The target is a DUF3343 domain-containing protein from Eubacteriales.

Target sequence: MIRDHYGLAAFRSRQQAIYFANQLQRAGVRASTVNTPREVSLGCGISVRFDPGQMAKAQSLLRRTNPTTLIGLYDATRDERSVALKRVSTSSF

Starting minibinder sequence: MLAKVTVGGYDITIDVNDKNEFVLRIEPTEEKLKSDGPQFFKRDIFDTEEEALAKLKKAEKALKALQ

The two are predicted to dock like this:
Amino acid sequence: MIRDHYGLAAFRSRQQAIYFANQLQRAGVRASTVNTPREVSLGCGISVRFDPGQMAKAQSLLRRTNPTTLIGLYDATRDERSVALKRVSTSSF
Amino acid sequence: MLAKVTVGGYDITIDVNDKNEFVLRIEPTEEKLKSDGPQFFKRDIFDTEEEALAKLKKAEKALKALQ
């Protein structure tokens, strides 16, 4: 049973993560910073969690801004016993 | 760490957590993570080692079938 479905953008830089969260919020997307899940980069860095229904907007912003410390953009699902993350492309081409 | 297999650009590991549950992880290798291609992460929790090992074997087979 899926308990949670979310978009996740993981960064090595706290400042870049905060900047991205602010950009999403200015675009009307509910977003917040969280510690990077252990499943990505051993939990190092800061991530932005956002509404997965806004994935296209997040993708577009990342393609335009091309932040240098982005680890990846993910579509994430979680239940009591499982977590799965699938990378969403952010290449500008 | 009870088991580790590396296949198809992924590491598949089984560990035991504080609740005596068997934790299976599928993670891209460092090399795969740096690539631009599709990739995923997965973590599953099982009550028994046998269930975790069965899943590891299925995942290994599926990843071997991919290029």

All structures and outcomes here are computed, and none is measured by experiment.

## Variant 1: L33W, R43Q, I45R

The predicted binding call for L33W, R43Q and I45R is a large loss. In the starting design, binder R43 and I45 pair backbones with target V83 and R81 and rest against target E39 and R81, while L33 is peripheral. The variant has no reliable pose, so no single swap can be blamed.

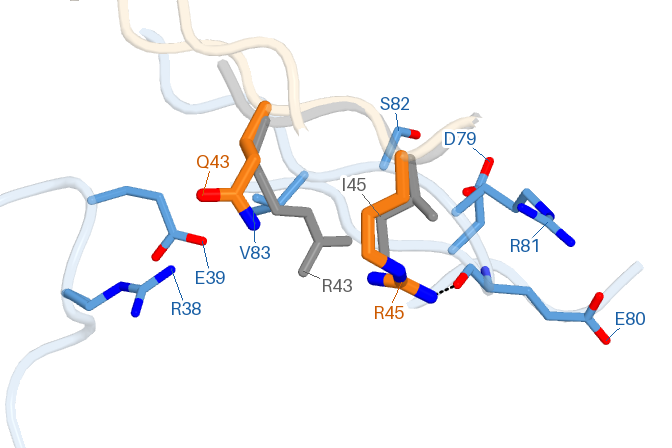
R43Q and I45R near target E39, R81 and V83, with old side chains gray, new ones orange and target residues blue. Each close-up shows one of several predicted models, with close polar atoms joined by dashes; only those that persist from model to model count as bonds in the text.

## Variant 2: E21S, R43Q, D44N

Here E21S, R43Q and D44N are examined, and predicted binding is greatly diminished. Serine cannot keep binder E21's salt bridge to target R81, whereas D44 has little contact to lose. Again the model cannot place the binder with confidence. Both variants so far share R43Q, which makes it a suspect without isolating it.

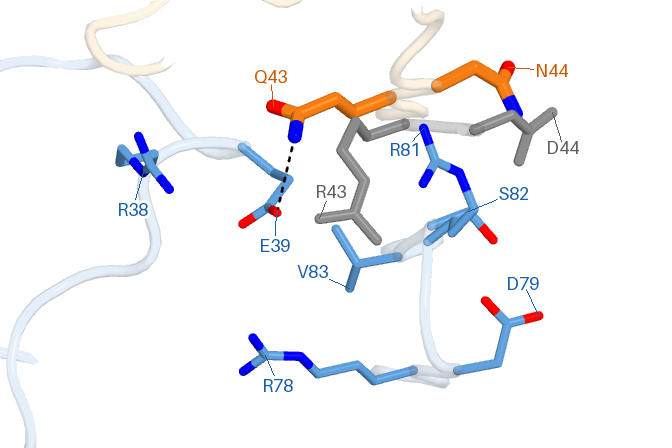
R43Q and D44N near target E39, R81, S82 and V83.

## Variant 3: E21K, E27S, G37H

In simulations of the complex, the E21K, E27S, G37H variant is predicted to bind far less favorably than the current lead, still the starting design. Reversing the charge at binder position 21 removes the salt bridge to target R81. The backbone hydrogen bonds from binder positions 35 and 37 to target R87 also go, so both ends of the paired strand probably loosen.

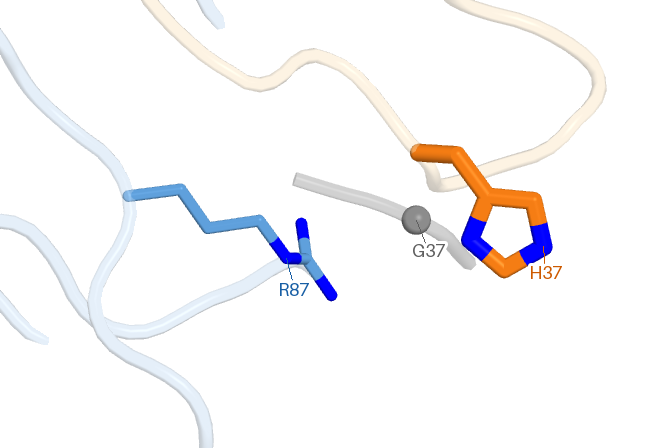
G37H beside target R87, with the old binder overlaid on the new pose.

## Variant 4: S35A, I45M

Relative to the current lead, S35A with I45M makes a poorer predicted binder. Binder M45 keeps the backbone pairing and packing with target R81 but drops an additional hydrogen bond, and A35 loses its link to target R87. The pose shifts, drawing binder F41 away from target V40 and Y74. New contacts from binder P38 apparently do not compensate.

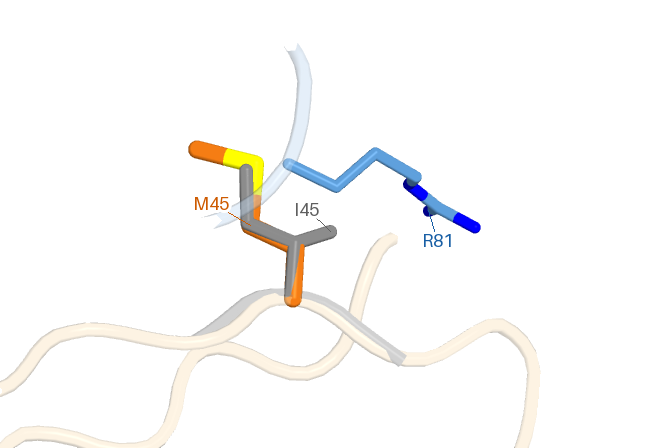
I45M beside target R81, with the old binder overlaid on the new pose.

## Variant 5: D15E, Q39L, F41Y

The computed outcome for D15E, Q39L and F41Y is about flat for binding. Binder L39 pairs and packs with target R87 as glutamine does. Y41 keeps phenylalanine's contacts with target V40, Y74 and L85 and adds target E39, while binder position 15 stays out of contact. Preserved strand pairing and packing probably explain the tie, and the lead stays.

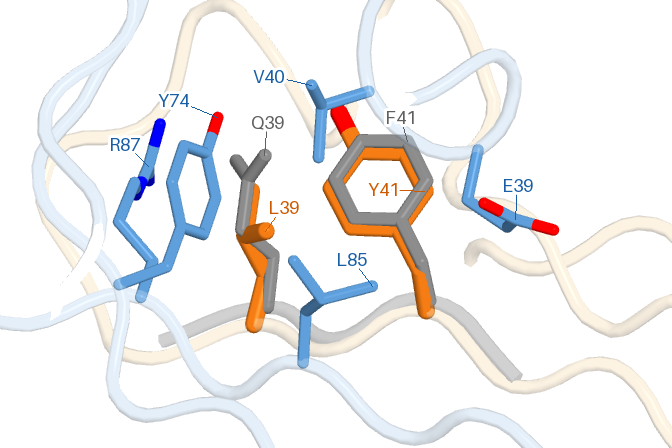
F41Y and Q39L among target E39, V40, Y74, L85 and R87.

## Variant 6: L33F, F40I, K42G

The call for L33F, F40I and K42G is a large predicted loss. In the lead, binder F40 lies against target K86, while L33 and K42 only graze the target. No dependable pose emerges for the variant. Glycine may destabilize the binder's pairing strand, though the swaps cannot be separated.

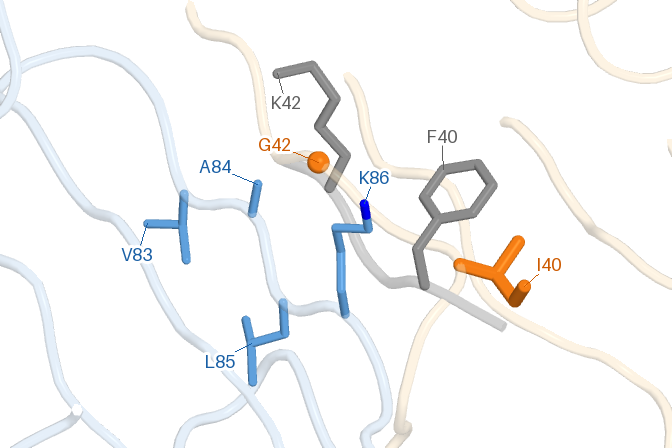
F40I and K42G near target V83, A84, L85 and K86, with the variant overlaid on the earlier pose.

## Variant 7: E27I, Q39D

With E27I and Q39D, predicted binding is enhanced. Binder D39 keeps the backbone pairing with target R87 and adds a salt bridge, while I27 removes an acid from near target E39. The pose shifts, bringing binder helix residues E30 and L33 onto target L42, and L33 onto target V40 too, although binder S35, F40 and F41 each lose a contact. Either swap could drive the gain, and both enter the new lead.

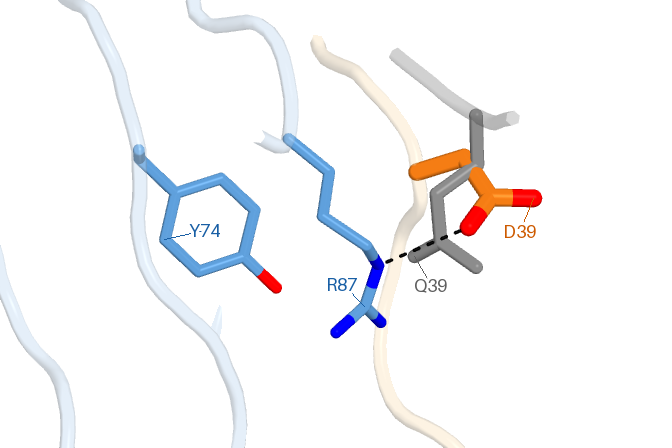
Q39D beside target Y74 and R87.

## Variant 8: F46V

In simulations, the F46V variant is predicted to bind about as favorably as the current lead. Either side chain only brushes target R81, so the ring seems to add little to the interface. Binder F40 regains contact with target K86, but the swap is not kept.

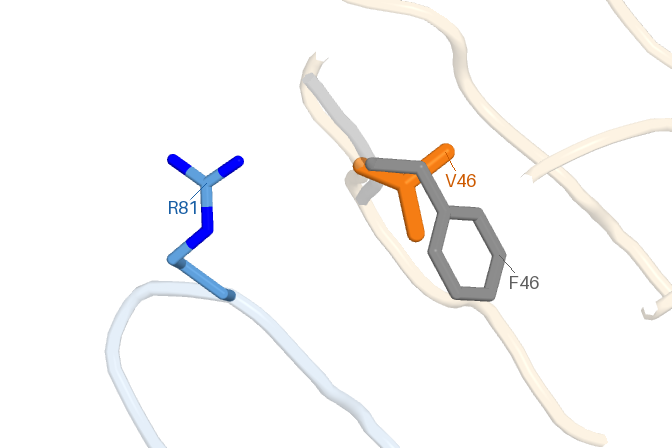
F46V beside target R81.

## Variant 9: L33P, D44E

L33P with D44E makes a poorer predicted binder than the current lead. Binder L33 hydrogen-bonds through the backbone to target R12 and packs against target V40 and L42. Proline keeps none of this and may distort the helix, whose E30 and K34 also leave target L42. Binder E44 reaches target S82 and R43 gains a salt bridge to target E39, but E21 loses its bridge to target R81.

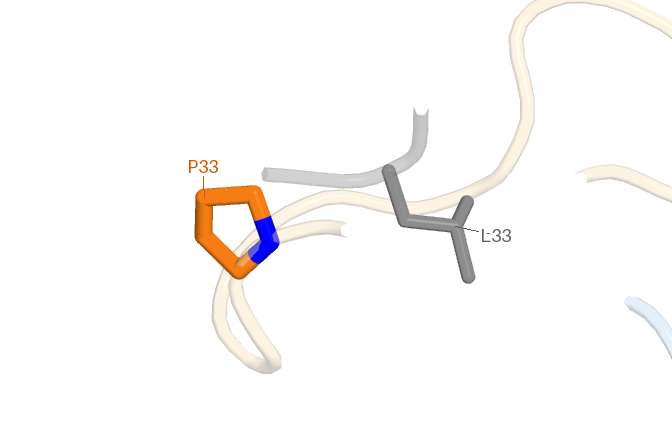
L33P, with the old binder overlaid on the new pose and no target residue close enough to draw.

## Variant 10: E30F, G37E, F46L

The computed outcome for E30F, G37E and F46L is negative for binding. Binder position 30 leaves target L42, position 37 loses its backbone hydrogen bond to target R87, and position 46 stays marginal. In the shifted pose, binder L33, K34 and D36 also shed contacts. These helix and loop losses seem to outweigh new contacts from binder D39 and F41.

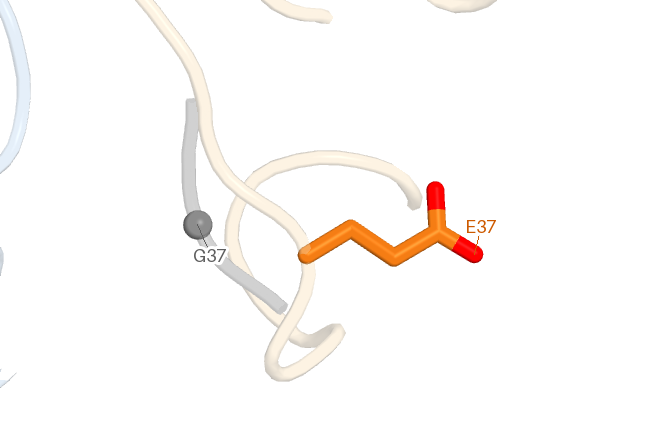
G37E, with the old binder overlaid on the new pose and no target residue near enough to show.

## Variant 11: F41I

The predicted call for F41I is essentially no change. Isoleucine keeps the backbone pairing with target L85 and the contact with target E39, trading packing on target V83 and L85 for V40. An aromatic ring appears unnecessary here, though the lead keeps F41.

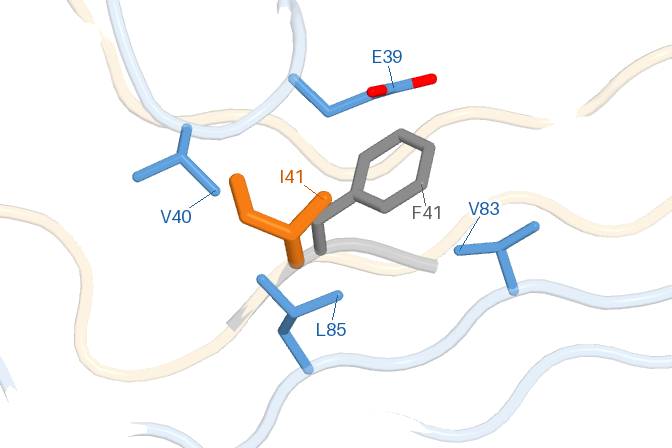
F41I among target E39, V40, V83 and L85.

## Variant 12: L33A, D39Q

Here L33A and D39Q are examined, and predicted binding falls sharply. Alanine gives up leucine's packing on target V40 and L42, and binder E30 and K34 also come off L42. Binder Q39 keeps only its backbone pairing with target R87. Losing the helix contacts and the salt bridge together may be too much in this pose, despite new packing by binder P38 and F41.

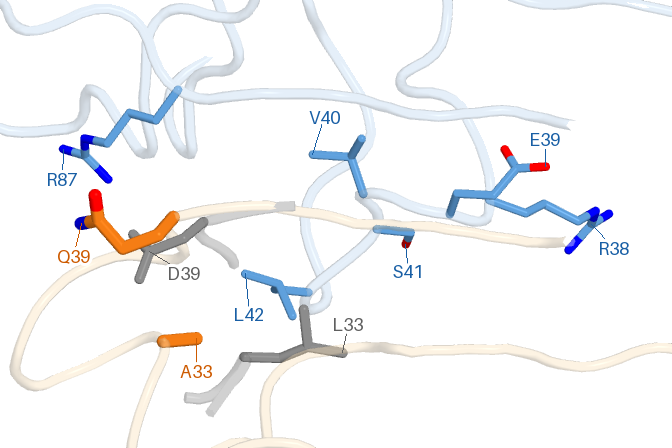
D39Q and L33A near target V40, L42 and R87.

## Variant 13: L33A, G37K, F41I

In simulations, the L33A, G37K, F41I variant is predicted to bind more favorably than the current lead. The helix again leaves target L42, and K37 makes no stable contact, but the binder settles into a different pose. Binder I41 packs against target E39, V40, Y74 and L85, and R25 forms a salt bridge with target E39. Since F41I alone is neutral and L33A also appears in a large loss, the gain probably depends on the combination. All three swaps carry forward.

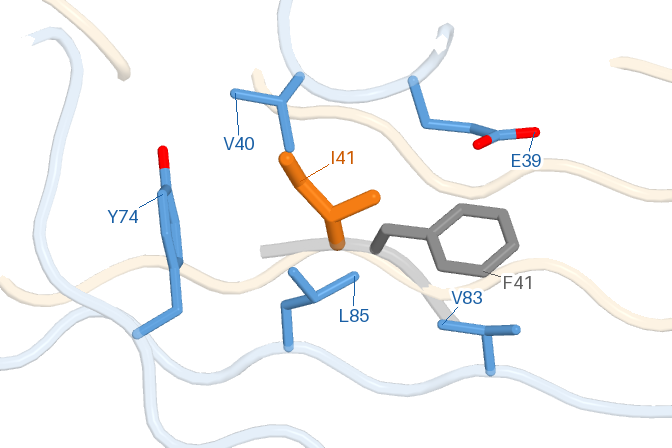
F41I among target E39, V40, Y74, V83 and L85.

## Variant 14: D11N

Relative to the current lead, D11N makes a roughly equivalent predicted binder. Neither residue has a lasting contact with the target, which likely explains why removing the charge matters little. The lead keeps D11.

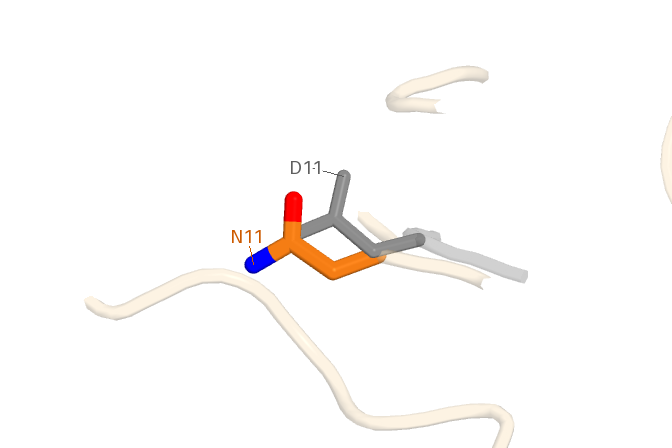
D11N, with no target residue close enough to draw.

## Variant 15: R25E

The computed outcome for R25E is strongly negative for binding. Binder R25 packs and forms a salt bridge with target E39 while sitting near the like charge of target R38. Glutamate reverses this, bridging to R38 and facing E39's negative charge. Packing on target E39 by binder positions 25 and 27 disappears, and a new bridge from binder R43 does not rescue the design. E39 seems to be the partner that matters more.

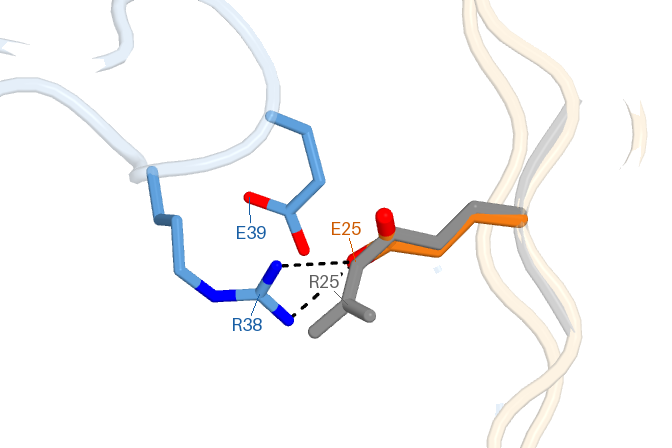
R25E beside target R38 and E39.

## Variant 16: D39Q

The predicted call for D39Q is a gain. Binder Q39 keeps the backbone pairing and packing with target R87 and replaces the salt bridge with a hydrogen bond. The longer, neutral side chain may fit this pose better, although the contacts do not show why. The same swap is part of a large loss in variant 12, so context probably matters. The lead now has its original glutamine back.

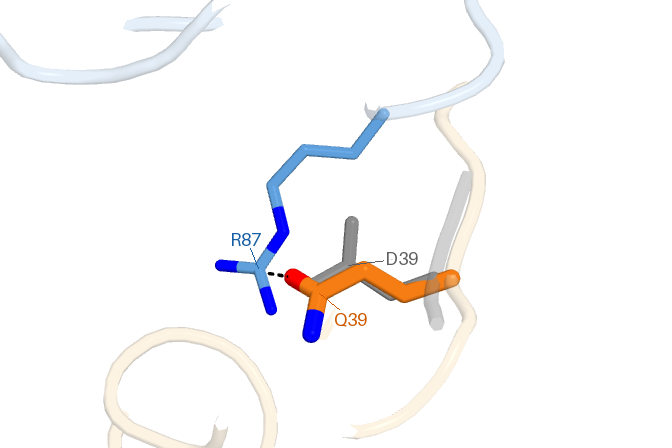
D39Q beside target R87.

## Variant 17: A33V, F46R, D47Y

With A33V, F46R and D47Y, predicted binding is greatly diminished. Tyrosine cannot keep binder D47's salt bridge to target R81, and R46 brings a positive charge near that arginine. Valine might also disturb binder A33's backbone hydrogen bond to target R87. The variant yields no trustworthy pose, so these explanations remain tentative.

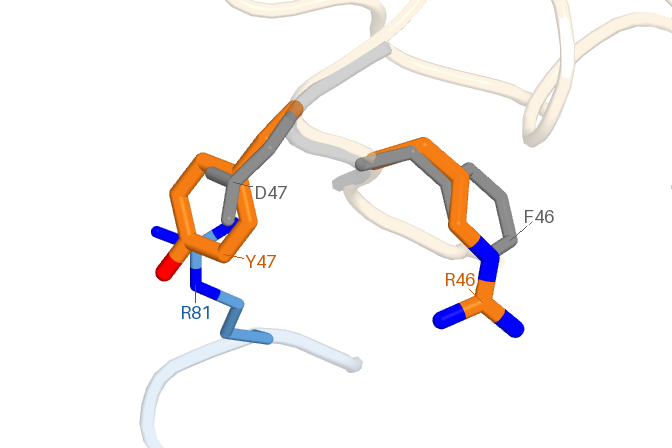
D47Y and F46R near target R81, with the variant overlaid on the earlier pose.

## Variant 18: Q39V, K42Y, I45R

In simulations, the Q39V, K42Y, I45R variant is predicted to bind less favorably than the current lead. Binder V39 still pairs and packs with target R87 but lacks glutamine's extra hydrogen bond. R45 trades packing on target R81 for another backbone hydrogen bond, and binder E21 loses its salt bridge there. Y42 gains packing on target S82 and A84, apparently too little to offset the losses.

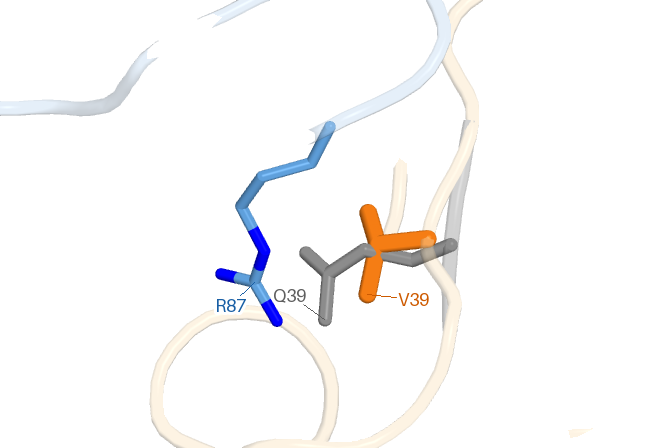
Q39V beside target R87.

## Variant 19: R25F

R25F makes a far poorer predicted binder than the current lead. Phenylalanine still lies against target E39 but cannot form the salt bridge, and binder I27 again loses contact with E39. The like-charge pairing with target R38 is gone, yet the design suffers. Together with R25E, this suggests that arginine's charge matters and bulk alone cannot replace it.

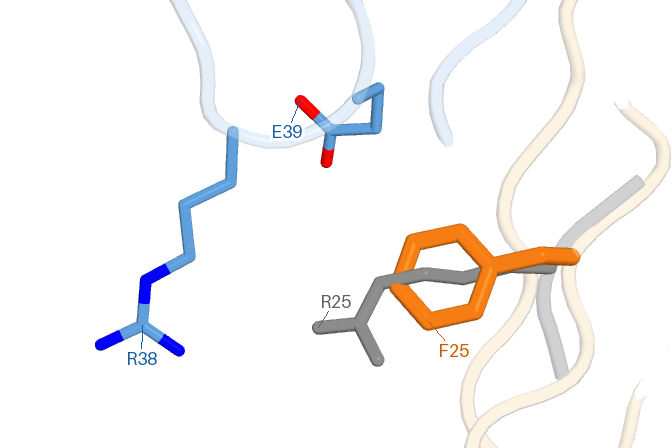
R25F beside target R38 and E39.

## What the predictions favor

The best design is variant 16, predicted to bind far better than the start. It carries E27I, L33A, G37K and F41I.

Final sequence: MLAKVTVGGYDITIDVNDKNEFVLRIIPTEEKAKSDKPQFIKRDIFDTEEEALAKLKKAEKALKALQ

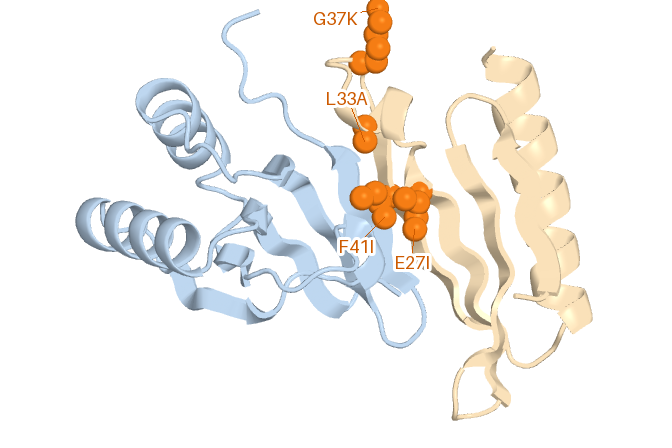
The final complex, with the target pale blue, the binder pale orange and side chains that differ from the start as orange spheres.

The predictions favor an intact binder strand paired along the target, with binder positions 39, 41, 43 and 45 bonding backbone to backbone with target R87, L85, V83 and R81. Position 41 suits a large, mostly hydrophobic side chain against target V40, Y74 and L85. Isoleucine serves in the final pose, and aromatics fit earlier ones. At position 39, glutamine beats aspartate in the final setting, where backbone hydrogen bonds from binder A33, S35 and K37 also hold target R87.

Target E39 favors arginine at binder position 25, supported by packing from I27, I41 and R43. Target R81 appears to favor acids at binder positions 21 and 47 and hydrophobic packing from I45, though these are only ever swapped alongside other residues. Binder positions 11 and 46 tolerate the single swaps tried.

The clearest thing to avoid is an acid or an aromatic in place of binder R25. On weaker evidence from combined swaps, the predictions also disfavor removing the acids around target R81, adding positive charge beside it, replacing binder R43 with glutamine, and putting glycine in the pairing strand or proline in the helix.